Mutating a minibinder against FAD assembly factor SdhE

The target is FAD assembly factor SdhE from Pseudomonadota.

Target sequence: MRWRCRRGMRELDVLLERFARERLDTASTAERRAFERLLELPDPLLVEYLLRGGTPPDPELAQLITLILTPARRA

Starting minibinder sequence: MKISKKEAKKIAKKAYKYYKKGKKKKAKKYLKKEIKKYFKEDKSNKRIFLKVEKAIEKGFKFERLYILILVLFNKH

Folding the sequences together gives this model.
């Protein structure tokens, strides 16, 4: 695995696309707004929160991060 | 009025193409036109346009741009 911003962004994009595919259609209004805000964060913060285990101070974002990291199990 | 994943990708690709060519005015006109297909209210159109424009100017990659479009265009 190559280490550069584009590689980290590919992993981020896979996680974000999975959430959009699996959960977005049934997401609450609050979850959609939180996801919208998450998408607007700088990439270093997204790496911290999605790939490095960091927790954002905003509790709605923190809860959404947990959902993104937890697959919907496709069942 | 939900946008499909295919349609969101199309919008992202075309807007990104215009911005990469330096055709910022064409990109803005195209985005406003597409947003009006899904949203009749001027307040919603403006909010969504500004968010998509900001993402493009920040250098969002294609994948993240179309996901943002999906989120913004598929309100419930």
């Amino acid at each position: 695995m190559r280490w550069r911003c584009r590689r980290g962004m590919r992993e981020l994009d896979v996680l974000l696309e999975r959430f959009a595919r699996e959960r977005l259609d049934t997401a609450s209004t609050a979850e959609r707004r939180a996801f919208e805000r998450l998408l607007e964060l700088p990439d270093p913060l997204l790496v911290e929160y999605l790939l490095r285990g960091g927790t954002p101070p905003d509790p709605e974002l923190a809860q959404l991060i947990t959902l993104i990291l937890t697959p919907a199990r496709r069942a | 009025m939900k946008i499909s994943k295919k349609e969101a990708k199309k919008i992202a690709k075309k807007a990104y193409k215009y911005y990469k060519k330096g055709k910022k005015k064409k990109a803005k006109k195209y985005l406003k036109k597409e947003i009006k297909k899904y949203f009749k209210e001027d307040k919603s159109n403006k909010r969504i346009f500004l968010k998509v424009e900001k993402a493009i100017e920040k250098g969002f990659k294609f994948e993240r741009l179309y996901i943002l479009i999906l989120v913004l265009f598929n309100k419930h």

All structures and mutation effects described here come from computation, not from experiment.

The first variant is L72K, and its predicted effect is negative. In the parent sequence, L72 on the binder's fourth helix rests against target E36. A lysine might be expected to pair with that glutamate, but the complex can no longer be modelled reliably, which suggests that the leucine's nonpolar contact is worth more than a complementary charge.

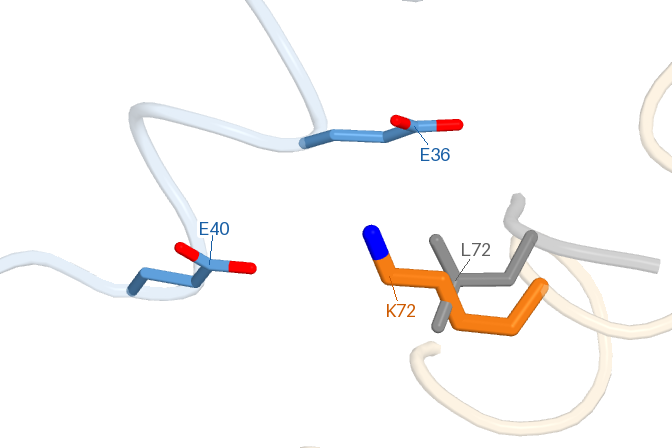
L72K beside target E36 and E40, with the old side chain in gray, the new one in orange and target residues in blue. Here and below, any dashes link polar atoms that lie close in one sampled model; the description keeps to bonds found in a majority of the models.

With K61W+L72R, predicted binding is much weaker. Binder K61 sits in the loop before helix 4, near the like charge of target R6. Tryptophan removes that charge but adds bulk, while arginine again puts a cation in place of L72. No dependable binding geometry emerges, and the loss cannot be assigned to either mutation.

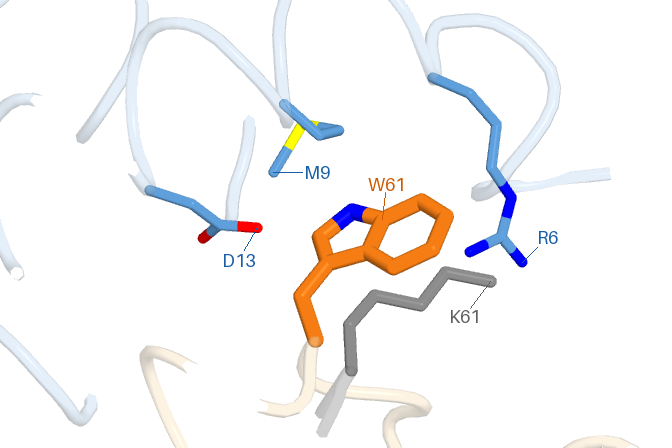
K61W with target R6, M9 and D13.

R64V+N74Q is predicted to bind much more weakly. Both positions lie on helix 4, where R64 forms salt bridges with target D13 and D43 and leans on L39, whereas N74 only grazes target R32. The variant's placement is uncertain. The arginine has more to lose, since valine has neither its charge nor its reach, but the mutations are not separated here.

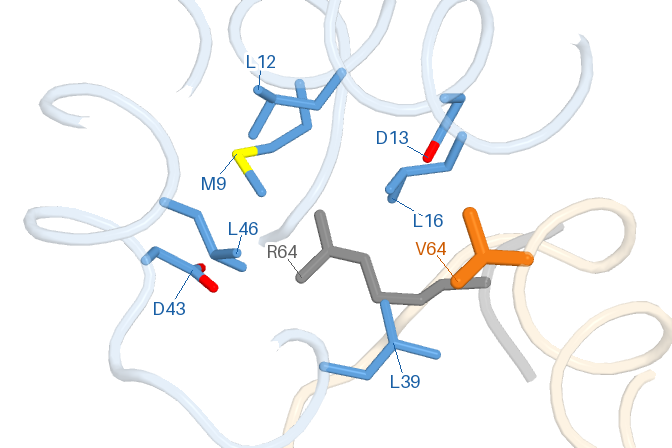
R64V among target M9, L12, D13, L16, L39, D43 and L46.

For L72N, the predicted effect is negative, and again the binder finds no well-defined position. A neutral polar residue thus fails to replace the leucine against target E36, just as lysine does. The likely requirement is hydrophobic surface to lie along the glutamate's methylene groups.

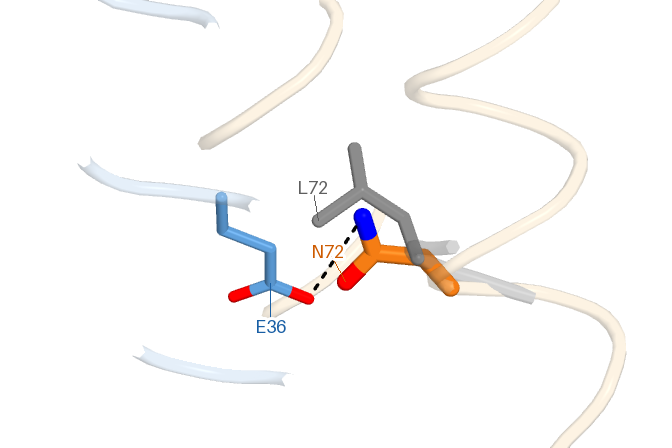
L72N next to target E36.

A55Q+F60H+I67L is predicted to bind more tightly and becomes the parent sequence. On helix 3, Q55 just reaches target L39 and E40, where alanine had no lasting contact. In the following loop, H60 gives up the phenylalanine's contact with L39. On helix 4, L67 covers the same target residues as isoleucine: L16, E17, F35 and L39. Binder K58 also gains hydrogen bonds to the backbone of target L39 and L41. A better fit along this stretch may explain the gain, though the credit belongs to the set.

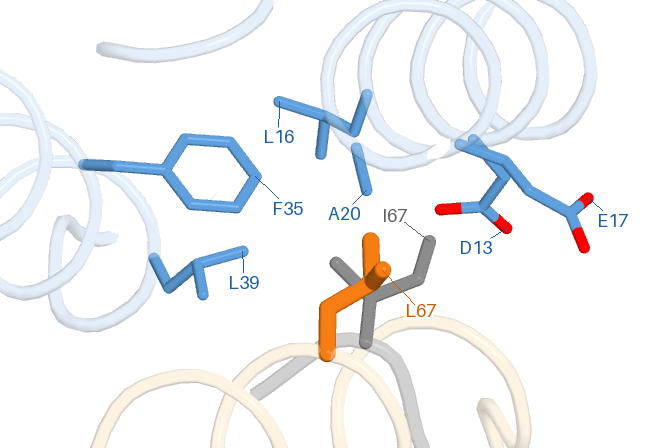
I67L surrounded by target D13, L16, E17, A20, F35 and L39.

R64T makes predicted binding much weaker. Threonine touches target L39 but loses the arginine's salt bridges to D13 and D43, and further along the helix, binder L70 loses contact with target L24. A short, branched side chain apparently cannot span this site, and its effect seems to extend to how the helix sits.

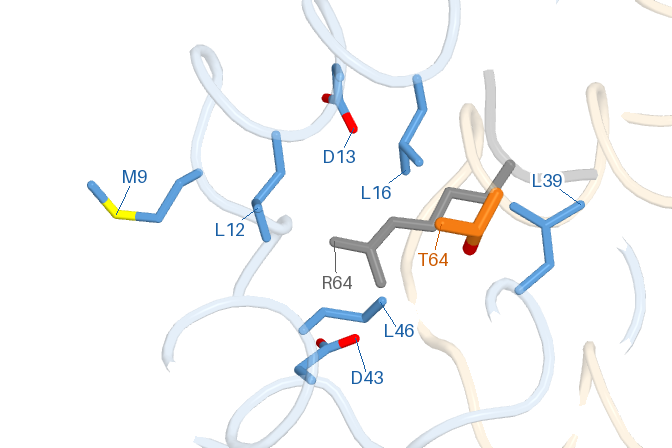
R64T with target M9, L12, D13, L16, L39, D43 and L46.

The predicted effect of K61S is positive, and the mutation is carried forward. In the current parent sequence, K61 forms a salt bridge with target D13, which serine trades for a hydrogen bond. Around it, binder R64 gains contact with target L16, E63 with E17, and Q55 bonds to the L39 backbone. Binder K58 loses its bonds to the L39 and L41 backbone, and K5 its salt bridge to target D25. The smaller residue may let the start of helix 4 settle closer.

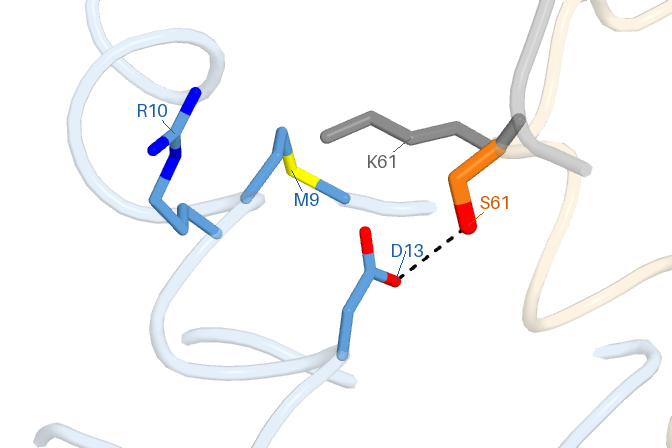
K61S near target M9, R10 and D13.

E63A+R64L+L70F leaves predicted binding about the same and is not kept. Alanine removes binder E63's like charge beside target D13 and E17, and F70 makes fuller contact with L24. L64 retains the arginine's contacts with target L16, L39 and L46 but loses its D43 salt bridge and its bonds to the L39 and L41 backbone. Elsewhere, binder K5 gains contacts with A20 and D25, while Q55 and K58 lose backbone bonds. Gains and losses may cancel. Leucine's tolerance in this combination suggests that part of the arginine's job is hydrophobic.

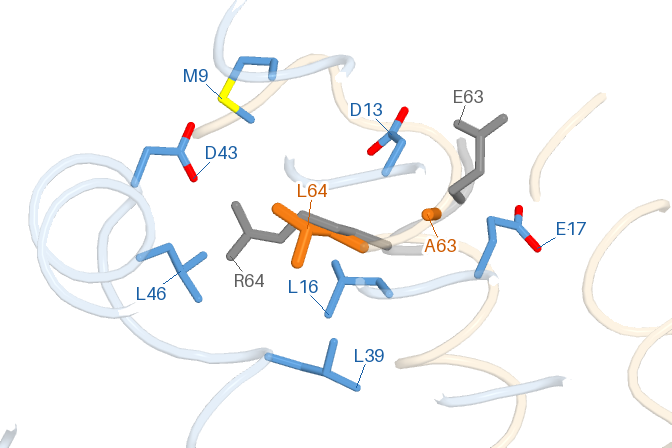
R64L and E63A with target M9, D13, L16, E17, L39, D43 and L46.

Predicted binding is much weaker for K5F+S61A+L68R, which has no trustworthy docked arrangement. K5, on helix 1, only brushed target R21, but alanine removes the S61 hydrogen bond to D13, and arginine replaces a helix 4 leucine lying across target E36, L39 and E40. A charge against L39 could be costly despite the flanking acids, although no single mutation can be blamed.

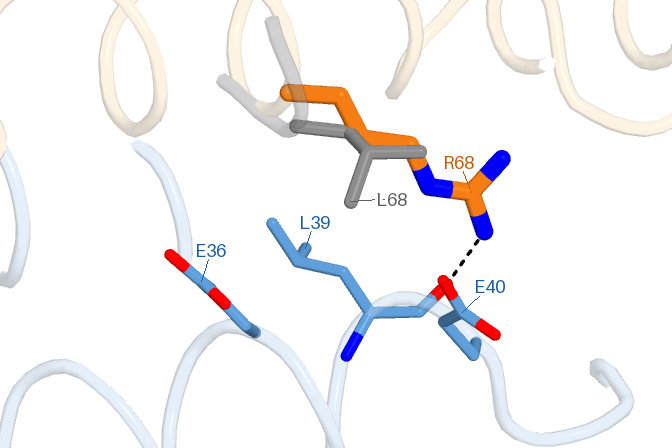
L68R facing target E36, L39 and E40.

K5M gives stronger predicted binding and joins the parent sequence. Where lysine skimmed target R21, methionine lightly touches E17, A20 and R21. Such faint contacts explain little, but a flexible, uncharged side chain plausibly suits the neighborhood of an alanine and an arginine better than a cation does.

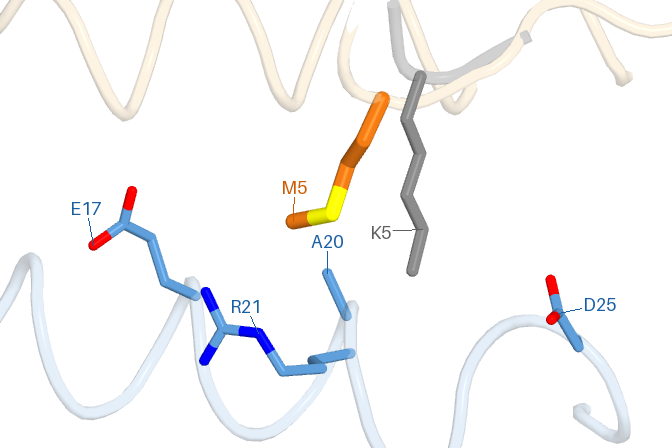
K5M near target E17, A20, R21 and D25.

For S61K+L67I+K75R, the predicted effect is strongly negative. The restored K61 pairs with target D43 instead of bonding to D13 as serine does. I67 keeps the leucine's contacts and also registers one with F35. Near the binder's C terminus, K75 pairs with target E36 in this comparison, whereas R75 lies near the like charge of R33. Binder Q55 also loses its bond to the L39 backbone. Reversing K61S probably contributes, given that mutation's earlier effect alone.

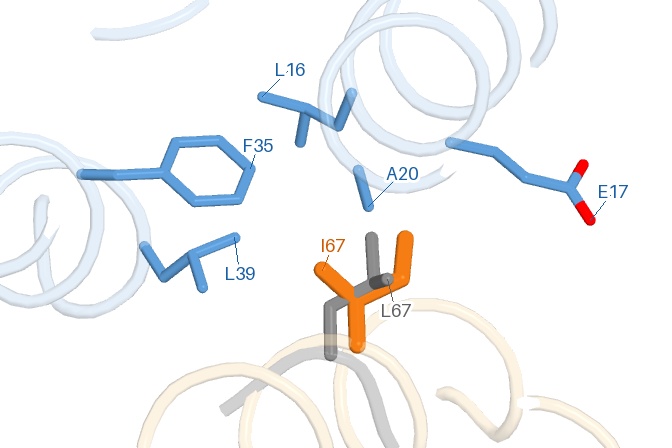
L67I with target L16, E17, A20, F35 and L39.

R64H is predicted to bind far more weakly. Histidine keeps the contact with target L16 but loses L39 and L46, the backbone hydrogen bonds and the D43 salt bridge. Binder S61 also lets go of D13, and a new contact between V71 and target R32 does not compensate. Histidine seems to supply neither the polar reach of arginine nor the aliphatic fit of leucine.

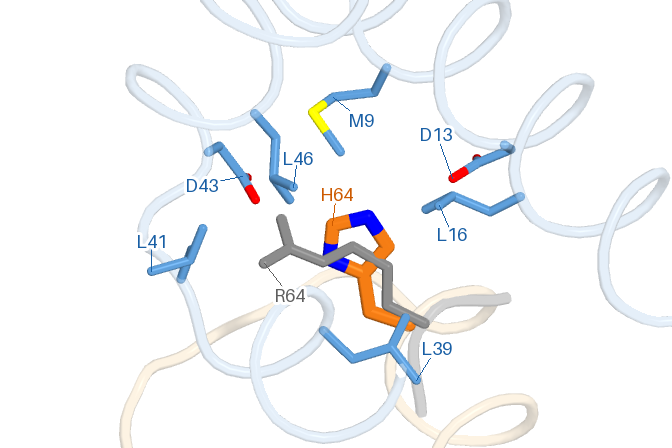
R64H among target M9, D13, L16, L39, L41, D43 and L46.

E41S+E63T+Y66F has an essentially neutral predicted effect and is set aside. Binder position 41, in a loop, has no persistent target contact with either residue. T63 removes the like charge near target D13 and E17 but touches only D13. F66, on helix 4, still lies against E17 but lacks the tyrosine's hydrogen bond to it. On helix 1, M5 closes onto target A20 and K9 pairs with E17.

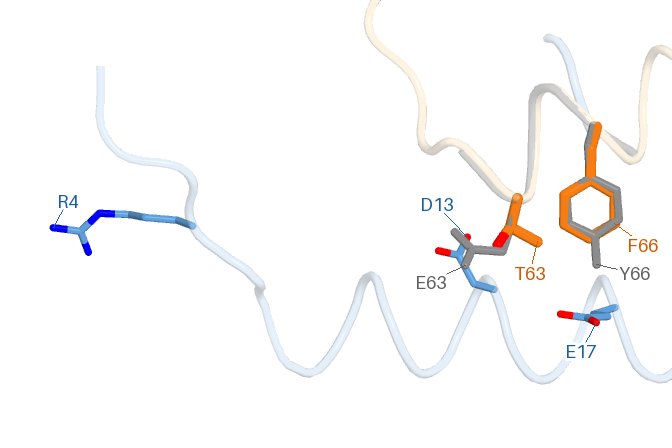
E63T and Y66F with target R4, D13 and E17.

E63T+Y66F also leaves predicted binding about unchanged, so the parent sequence stands. The contacts shift just as in the preceding variant, indicating that E41S contributes little. Relief of the repulsion at position 63 may be offset by losing the Y66 hydroxyl's bond to target E17.

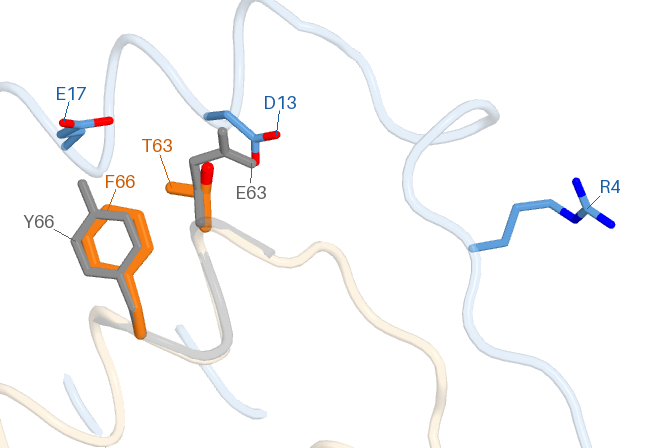
E63T and Y66F beside target R4, D13 and E17.

K9R+E63T is predicted to bind more tightly, and both mutations are kept. Neither lysine nor arginine at binder position 9 holds a steady target contact. T63 stays against target D13 and E17, sheds the glutamate's repulsion and now hydrogen bonds to D13, with Y66 left in place. The contacts point toward the threonine, but E63T is not tested alone, and arginine could help indirectly.

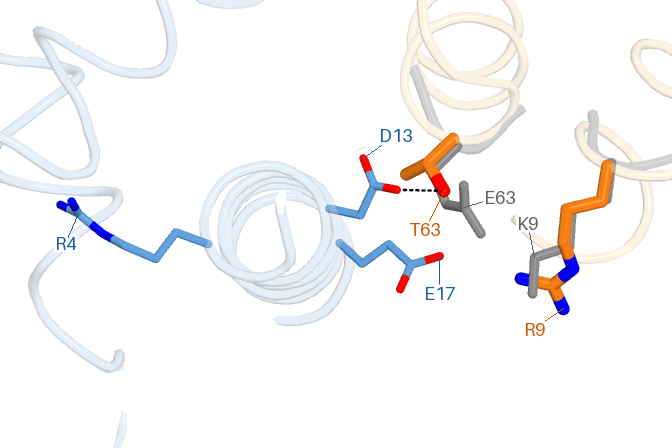
E63T and K9R with target R4, D13 and E17.

K54R makes no appreciable difference to predicted binding and is not adopted. Neither residue at this helix 3 position engages the target consistently, and the charge is conserved, so little change is expected.

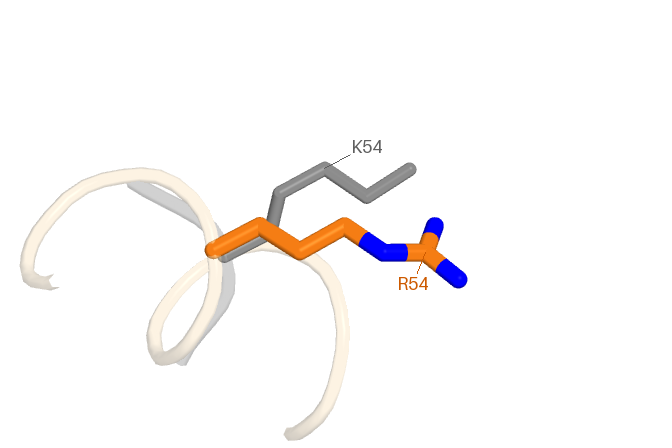
K54R, with no target residue close enough to be drawn.

With K75L, predicted binding is about level with the parent sequence, which is retained. K75 has no stable partner in this model, whereas leucine lies against target R32 and R33, and the backbone of binder N74 gains a hydrogen bond to R32. However, T63 loses its bond to D13, so the gain at one end of helix 4 may be paid for at the other.

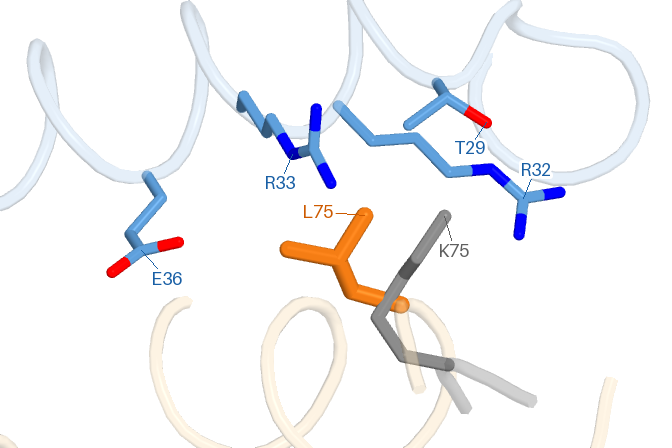
K75L near target T29, R32, R33 and E36.

The predicted effect of T63K+N74Y is strongly negative. K63 gains a salt bridge to target E17 but loses the threonine's hydrogen bond to D13. Y74 extends from asparagine's glancing contact with R32 to lie against D25 and R32 and bond to the D25 backbone. Meanwhile, binder R64 loses contact with target L16. The larger residues may unseat the helix, though the contacts do not fully explain so large a drop.

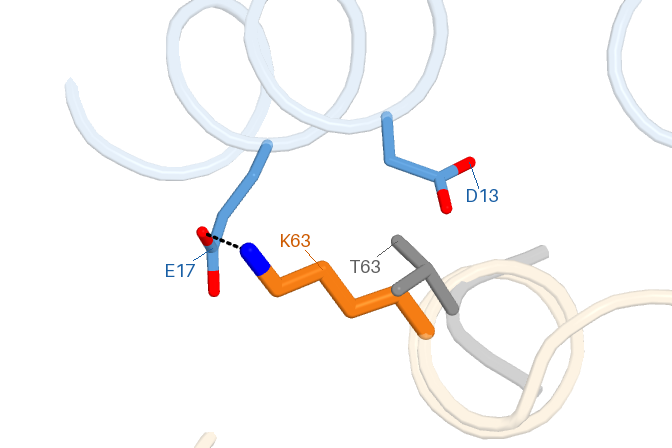
T63K beside target D13 and E17.

The best design therefore carries K5M+K9R+A55Q+F60H+K61S+E63T+I67L. Its predicted binding is much stronger than that of the starting design, and its interface is modelled with confidence.

Final sequence: MKISMKEARKIAKKAYKYYKKGKKKKAKKYLKKEIKKYFKEDKSNKRIFLKVEKQIEKGHSFTRLYLLILVLFNKH

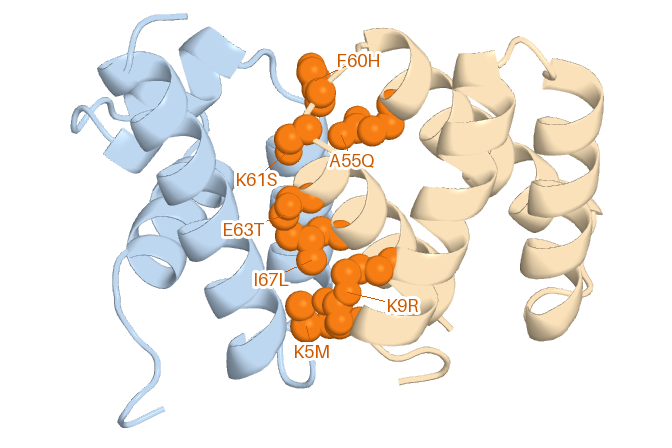
The whole final complex, with the target in pale blue, the binder in pale orange and side chains that differ from the start as orange spheres.

The predictions favor a helix that lays aliphatic side chains across the target's hydrophobic patch. Binder L67 covers target L16, F35 and L39, L68 meets E36 and L39, L70 meets L24, V71 reaches L24, R32, F35 and E36, and L72 rests on E36. Position 64 is best served by arginine, whose stem touches target L16, L39 and L46 while its tip reaches D43 and the backbone of L39 and L41. Leucine is tolerated there alongside other mutations, but threonine and histidine are strongly disfavored, as is the variant containing valine.

Around target D13 and E17, the predictions favor neutral hydrogen bond donors: small S61 and T63 for D13, and Y66 for E17. On helix 3, Q55 and K58 bond to the target backbone at L39 and E40, while R47 and K51 supply salt bridges to E36 and, for K51, E40. Methionine is preferred to lysine at position 5, beside target R21.

The main thing to avoid is adding positive charge simply because a target acid is nearby. Variants that introduce lysine or arginine at 61, 63, 68 or 72 are all predicted to bind more weakly, although most carry other mutations too. Asparagine at 72 is also disfavored, and extra contacts at 74 or 75 bring no predicted gain in the variants tried.